Nanobody design against Roseitalea pseudoazurin

Target, pseudoazurin from Roseitalea (possibly a single domain): MVFEPDFLRIEPGDTVKFIATDPAHNAESILEMIPEGAETFKGKINEEIEVTFDVEGLYGIKCLPHYAMGMVMTVAVGDVTEVPQNYLEGRIPPRARERFETQLSNL

Starting nanobody, numbered sequentially along the chain: QVQLQESGGGLVEAGGSLRLSCLGSGLFNSLLVTGWFRQAPGKEREFVASINLSGSSTNYADSVKGRFTISRDNAKNTVYLQMSSLKPEDTAVYYCAGYDEDAREVWGQGTQVTVSS

Folding the sequences together gives this model.
Amino acid sequence: MVFEPDFLRIEPGDTVKFIATDPAHNAESILEMIPEGAETFKGKINEEIEVTFDVEGLYGIKCLPHYAMGMVMTVAVGDVTEVPQNYLEGRIPPRARERFETQLSNL
Amino acid sequence: QVQLQESGGGLVEAGGSLRLSCLGSGLFNSLLVTGWFRQAPGKEREFVASINLSGSSTNYADSVKGRFTISRDNAKNTVYLQMSSLKPEDTAVYYCAGYDEDAREVWGQGTQVTVSS
């Protein structure tokens, strides 16, 4: 169970559409894994949402019901080349951490 | 508003079977996703299986695929976990969790499963 794609680089002001192709999923920001000053978002289960990313930085995104099985995504907004200090220090399920580490290798 | 209560745990020999039940009260059918998680002593809680309200979408952790089956009976407000070919590694407290339309979660109190060799 994965986001597809699970890594995306965009420019500030770009909009990403999270499409519910399968039932039982949502997309929401991980509060400890967004840039300072960025707005959080939390989609409903089965909801298609559009999110405009105005603040440069890295965004960690999860499907809440399936976070522990590693359903996560990274959105890199702007010319981000480094992972912020403490980005992965929060409570992250082991499978999700492994996936984030792989996603971050795309920077 | 929704309460979940697990049952069916116990002691079983390796290779055996158990069926866990998650009984919902209140607005149980407001939960669009219901699932099972487990936690062994000294380990983090891990995902086991999930099922949506209609039963059309199920998911399993790789470690239980082919041995466990999640199902539901909406007339009884119950979600089941049929466990077979049990291994000592399956020993854990098993928790039922549900997620409503707003992705708000509710948890049961857990049921112990102990698999002896």
């Amino acid at each position: 169970m994965v986001f597809e794609p699970d890594f995306l680089r965009i420019e500030p002001g770009d909009t990403v559409k999270f499409i519910a192709t399968d039932p039982a999923h949502n997309a929401e920001s991980i509060l400890e894994m967004i840039p300072e000053g960025a707005e959080t978002f939390k989609g409903k289960i089965n909801e298609e949402i559009e999110v405009t990313f105005d603040v440069e930085g890295l965004y960690g995104i999860k499907c809440l019901p399936h976070y522990a099985m590693g359903m996560v995504m990274t959105v890199a907004v702007g010319d981000v080349t480094e992972v912020p200090q403490n980005y992965l220090e929060g409570r992250i399920p082991p499978r999700a951490r492994e996936r984030f580490e792989t996603q971050l290798s795309n920077l | 508003q929704v309460q979940l209560q697990e049952s069916g745990g116990g002691l079983v020999e390796a290779g055996g079977s158990l069926r866990l039940s998650c009984l919902g009260s209140g607005l149980f059918n407001s939960l669009l996703v219901t699932g099972w998680f487990r936690q062994a002593p000294g380990k983090e809680r891990e995902f086991v299986a999930s099922i949506n309200l209609s039963g059309s979408s199920t998911n399993y952790a790789d470690s239980v695929k082919g041995r466990f089956t999640i199902s539901r009976d909406n007339a009884k407000n119950t979600v089941y976990l049929q466990m077979s070919s049990l291994k000592p590694e399956d020993t854990a407290v098993y928790y039922c969790a549900g997620y409503d339309e707003d992705a708000r979660e509710v948890w049961g109190q857990g049921t112990q499963v102990t698999v002896s060799s």

All structures and binding changes here are computed predictions, not measurements.

1. Replacing Leu32 with Gln, Glu101 with Trp and Glu105 with Thr is predicted to destabilize the complex greatly. In the starting binder, Leu32 in CDR1 rests against target Ile45, while Glu101 in CDR3 lies along target Lys44 and forms a backbone hydrogen bond with Ile45. Glu105 only grazes target Leu64. The mutant cannot be placed reliably, so no single replacement can be blamed.

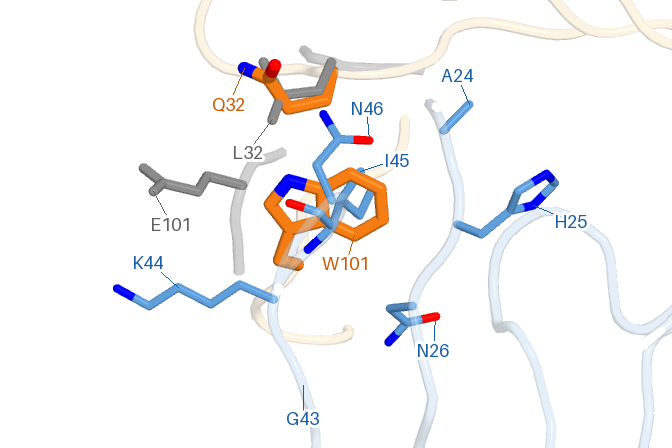
Glu101 to Trp and Leu32 to Gln, overlaid on the earlier pose near target Lys44 and Ile45, with old side chains gray, new ones orange and target residues blue. Each close-up shows one of several predicted models, with close polar atoms joined by dashes; the text goes by what most predictions agree on, which may be fewer bonds.

2. Were the binder to take on Val33 to Leu, Ser50 to Asp and Ala103 to Val, the predicted result would be about the same binding. Leu33 reaches target Pro65 as well as Ala24, and Asp50 keeps the hydrogen bond to target His66. Val103 touches more of the target but gives up a backbone hydrogen bond to its Lys42. Gains and losses may cancel, and the starting design stays.

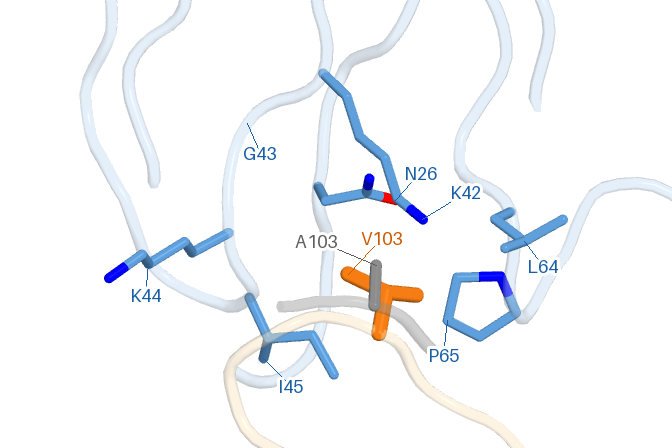
Ala103 to Val among target Asn26, Lys42, Ile45 and Leu64.

3. What Asn59 to Tyr does to predicted binding is improve it. In CDR2, Asn59 touches target Met69. The tyrosine instead lies against target Met1, His25 and His66, and hydrogen bonds to His25 and the backbone of Pro23. A ring tipped with a hydroxyl probably suits this partly polar patch by supplying both packing and hydrogen bonds. Tyr59 is carried forward.

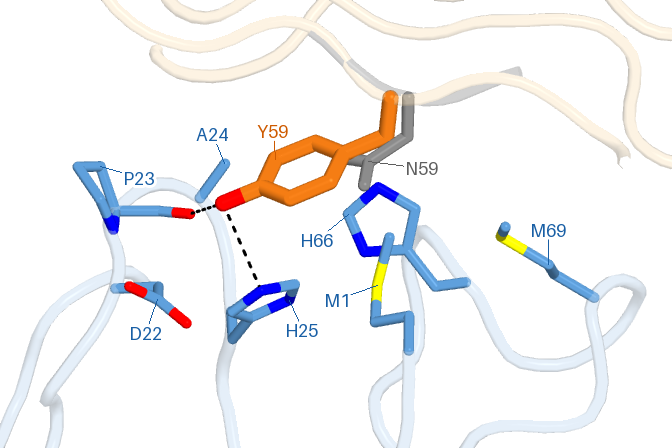
Asn59 to Tyr beside target Met1, Pro23, His25 and His66.

4. With Asn52 to Arg, Tyr59 to Lys and Tyr99 to Gly, the binder is expected to hold the target far less firmly than the best design so far. No dependable binding arrangement emerges. Asn52 is peripheral, so the likelier cause is the removal of two rings: Tyr59 from the target histidines, and CDR3's Tyr99 from target Leu64 and Pro65.

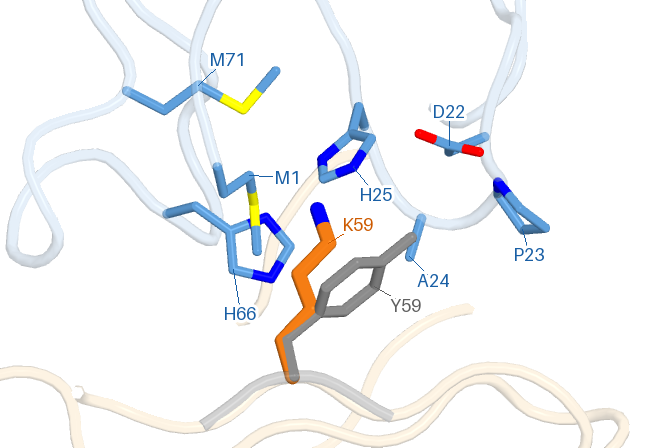
Tyr59 to Lys, overlaid on the earlier pose near target Met1, His25 and His66.

5. Tyr99 to Pro sharply destabilizes the modelled complex, leaving the binder's position uncertain. This isolates position 99 as sensitive. Proline probably cannot cover target Leu64 and Pro65 as an aromatic ring does, and it may also distort the CDR3 backbone.

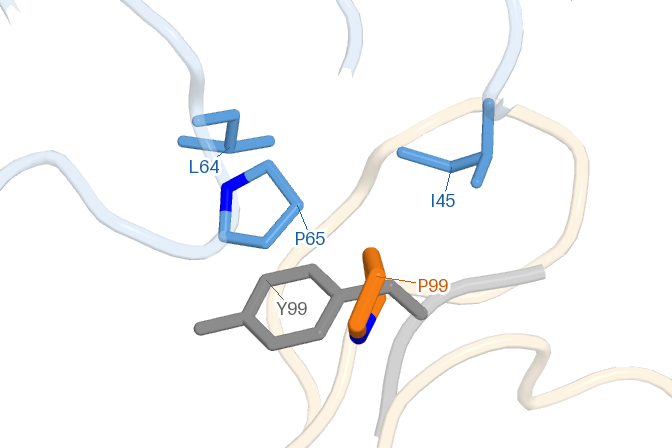
Tyr99 to Pro beside target Ile45, Leu64 and Pro65.

6. Were the binder to adopt Asn52 to Ser, Tyr59 to Asn and Tyr99 to Phe, the result would be a predicted loss of binding. Phe99 preserves the contacts with target Leu64 and Pro65, and Ser52 settles against target Pro23. Asn59 retains only target Met1, while framework Glu44 leaves target Pro94. Losing Tyr59's network is the likeliest cause, consistent with mutant 3.

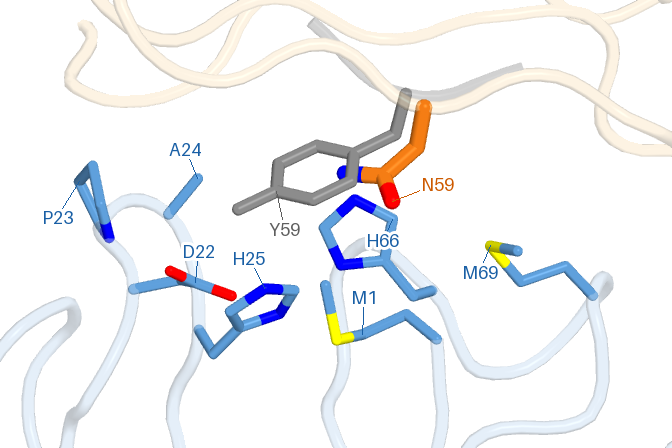
Tyr59 to Asn near target Met1, Pro23, His25 and His66.

7. The effect of Thr34 to Val and Glu101 to Arg, relative to the best design so far, is to improve computed binding. Position 34 has no lasting target contact either way. Arg101 keeps the backbone bond to target Ile45 and still lies along target Lys44, despite their like charges. Binder Asp102 regains the salt bridge to Lys44 seen in the starting design, while Val33 loses contact with Ile45. That bridge may help, but neither replacement can be credited alone. Both are kept.

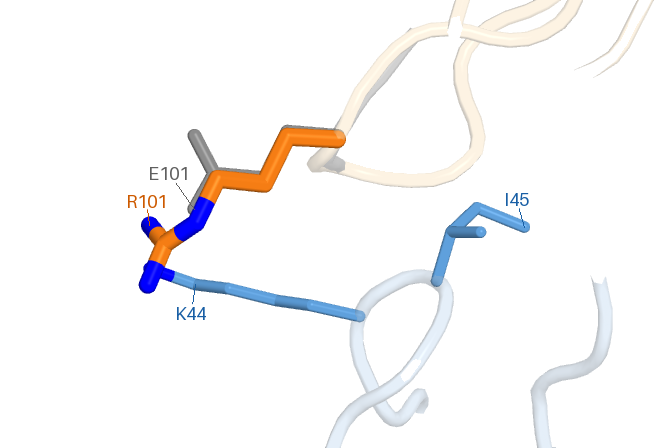
Glu101 to Arg beside target Lys44 and Ile45.

8. With Asn29 to Asp, Asn52 to Asp and Ser57 to Thr, the binder is predicted to hold the target more firmly. Position 29 stays off the interface, Asp52 eases away from target Pro23, and Thr57 meets that proline as serine does. These contacts do not explain the gain. All three replacements join the best design so far.

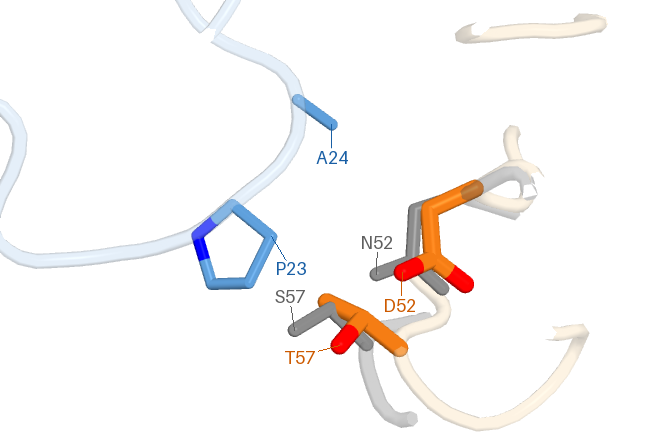
Asn52 to Asp and Ser57 to Thr near target Pro23 and Ala24.

9. The predicted outcome of Val33 to Leu, Tyr99 to Val and Glu105 to Ala is a much less stable complex, with no trustworthy geometry. Beforehand, Val33 sits among target Ala24, Ile45 and Pro65. Since Leu33 is tolerated in mutant 2, albeit in different company, and Glu105 is marginal, suspicion falls on Val99. Though hydrophobic, it may be too short to cover target Leu64 and Pro65.

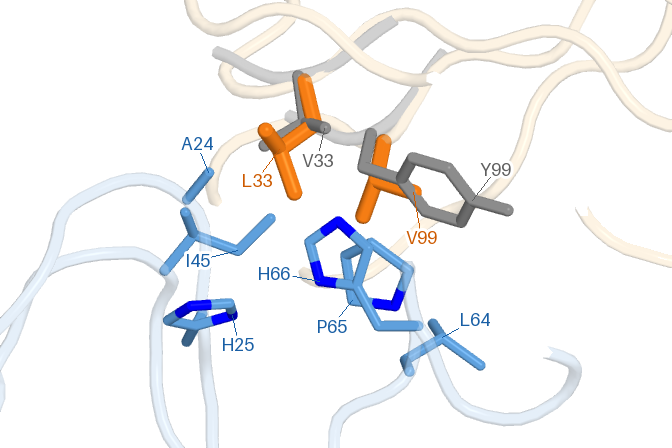
Val33 to Leu and Tyr99 to Val, overlaid on the earlier pose near target Ala24, Leu64 and Pro65.

10. Were the binder given Val33 to Ile and Arg101 to Tyr, a large loss of binding would be expected. Ile33 touches the same target residues as valine. Tyr101 keeps the backbone bond to target Ile45 but lacks the salt bridge to target Glu47 that Arg101 makes in the best design so far. The missing charge pair and crowding at position 33 could both contribute.

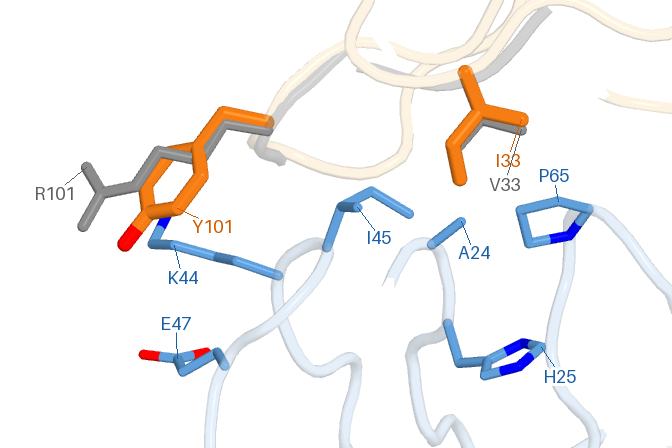
Val33 to Ile and Arg101 to Tyr among target Ala24, Lys44, Ile45 and Glu47.

11. What Asp52 to Leu does to modelled binding is reduce it. Leucine presses against target Pro23 and Ala24, which aspartate only brushes, but binder Val33 loses target Pro65. Added hydrophobic bulk at this edge may shift the binder away from more useful packing nearby.

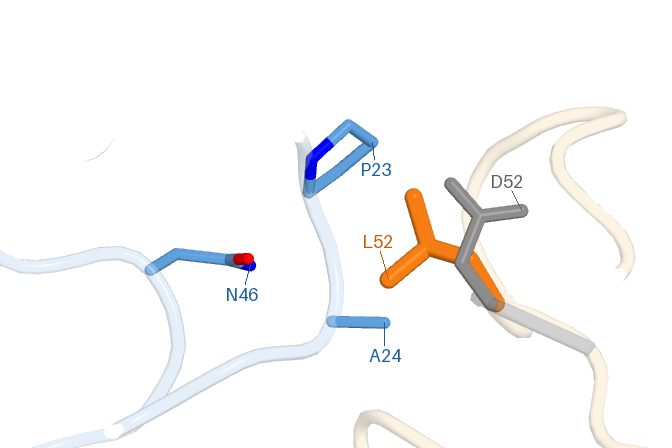
Asp52 to Leu beside target Pro23, Ala24 and Asn46.

12. With Leu32 to Ala, Asp100 to Glu and Arg101 to Ser, the binder's predicted grip is less firm. Ala32 still reaches target Ile45, and position 100 remains marginal. Ser101 keeps the backbone bond but loses target Lys44 and Glu47. The binder's Asp102 salt bridge also disappears, as does some packing by Val33 and Ala103, although Ala103 gains packing against target Lys42. A long side chain at 101 may help organize this part of CDR3.

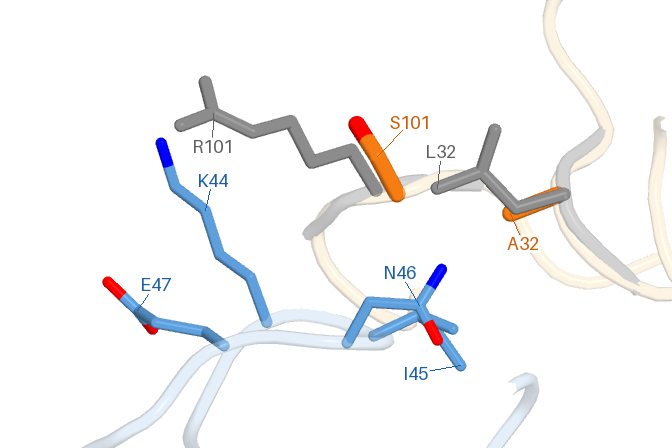
Arg101 to Ser and Leu32 to Ala near target Lys44, Ile45 and Glu47.

13. Together, Leu32 to Val, Asp52 to Glu and Tyr99 to Lys severely destabilize the computed complex, and no reliable arrangement is found. Lys99 would bring a charge to the nonpolar target pair Leu64 and Pro65, while Val32 would have less reach toward target Ile45. The individual effects cannot be separated.

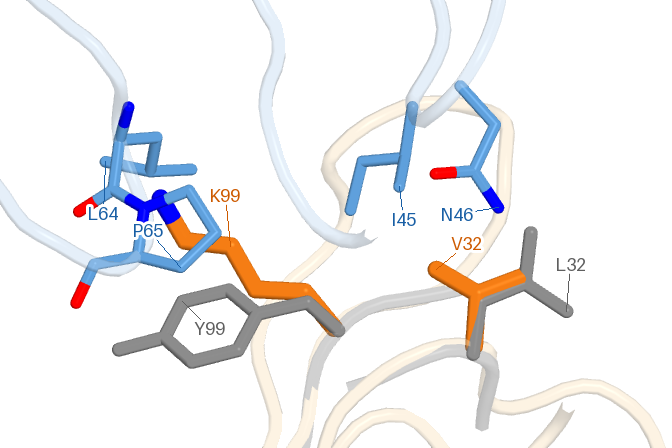
Tyr99 to Lys and Leu32 to Val, overlaid on the earlier pose near target Ile45, Leu64 and Pro65.

14. Were the binder to carry Leu32 to Ala, Val33 to Asn and Tyr59 to Asn, predicted binding would fall steeply. Its placement is too uncertain to read new contacts. Plausibly, it suffers from thinning the hydrophobic cover on target Ile45 while also giving up the tyrosine at target His25 and His66.

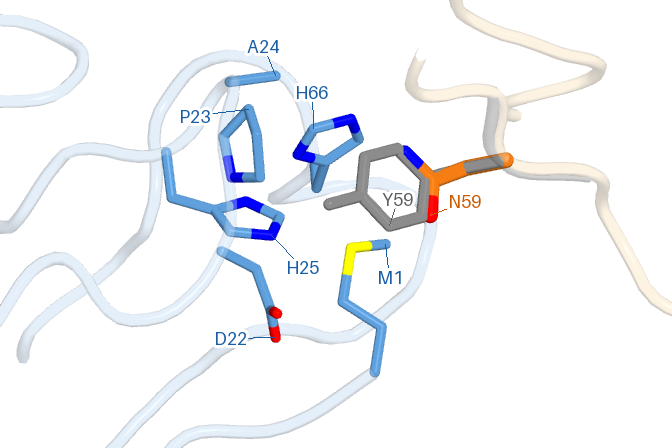
Tyr59 to Asn, overlaid on the earlier pose near target Met1, His25 and His66.

15. The effect of Val33 to Met on predicted binding is to reduce it greatly. Methionine keeps target Ala24 and Pro65, but reaches His66 and leaves Ile45. Hydrophobicity alone is evidently insufficient here: compact valine probably fits between these target loops better than a long, flexible chain.

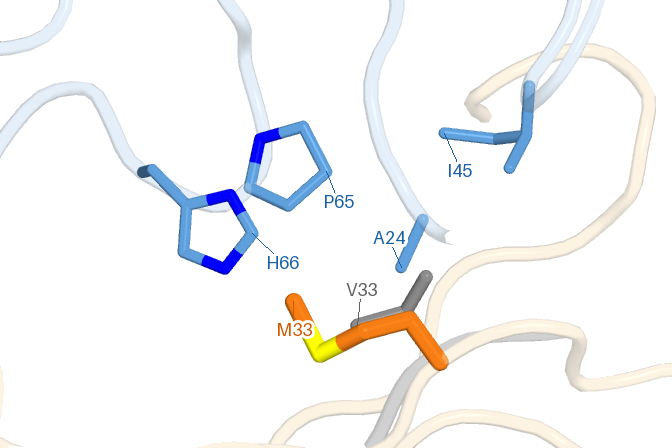
Val33 to Met among target Ala24, Ile45, Pro65 and His66.

16. With Thr57 to Tyr, the binder is expected to hold the target about as firmly as before. Either side chain rests on target Pro23, and the larger ring finds no additional partner. Thr57 stays.

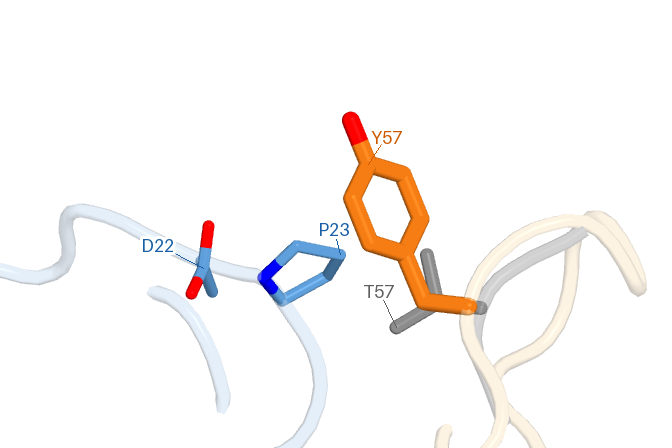
Thr57 to Tyr beside target Asp22 and Pro23.

The best design overall is mutant 8, which has a confidently modelled interface and far better predicted binding than the start. It carries Asn29 to Asp, Thr34 to Val, Asn52 to Asp, Ser57 to Thr, Asn59 to Tyr and Glu101 to Arg.

Final sequence: QVQLQESGGGLVEAGGSLRLSCLGSGLFDSLLVVGWFRQAPGKEREFVASIDLSGSTTYYADSVKGRFTISRDNAKNTVYLQMSSLKPEDTAVYYCAGYDRDAREVWGQGTQVTVSS

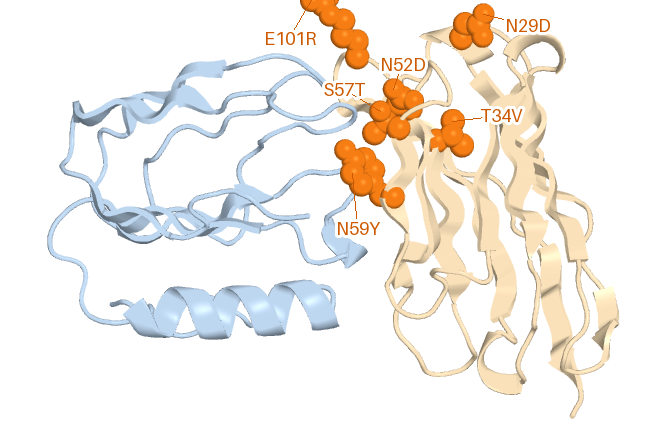
The final complex, with the target pale blue, the binder pale orange and side chains that differ from the start as orange spheres.

The predictions favor a binder built around Tyr59 against target Met1, His25 and His66, an aromatic residue at 99 over target Leu64 and Pro65, and compact Val33 between target Ala24, Ile45 and Pro65. They also appear to favor Arg101, bonded through its backbone to target Ile45 and paired with target Glu47, alongside Asp102 paired with target Lys44, though that evidence comes from combined replacements. Binder Leu32, Ser50 and Ala103 and framework Phe37 and Phe47 supply supporting contacts whose separate worth is untested. Position 57 accepts threonine or tyrosine, while 52 does better with aspartate than leucine. The predictions argue against methionine at 33, against giving up either aromatic ring at 59 or 99, and against adding bulk merely to touch more of the target.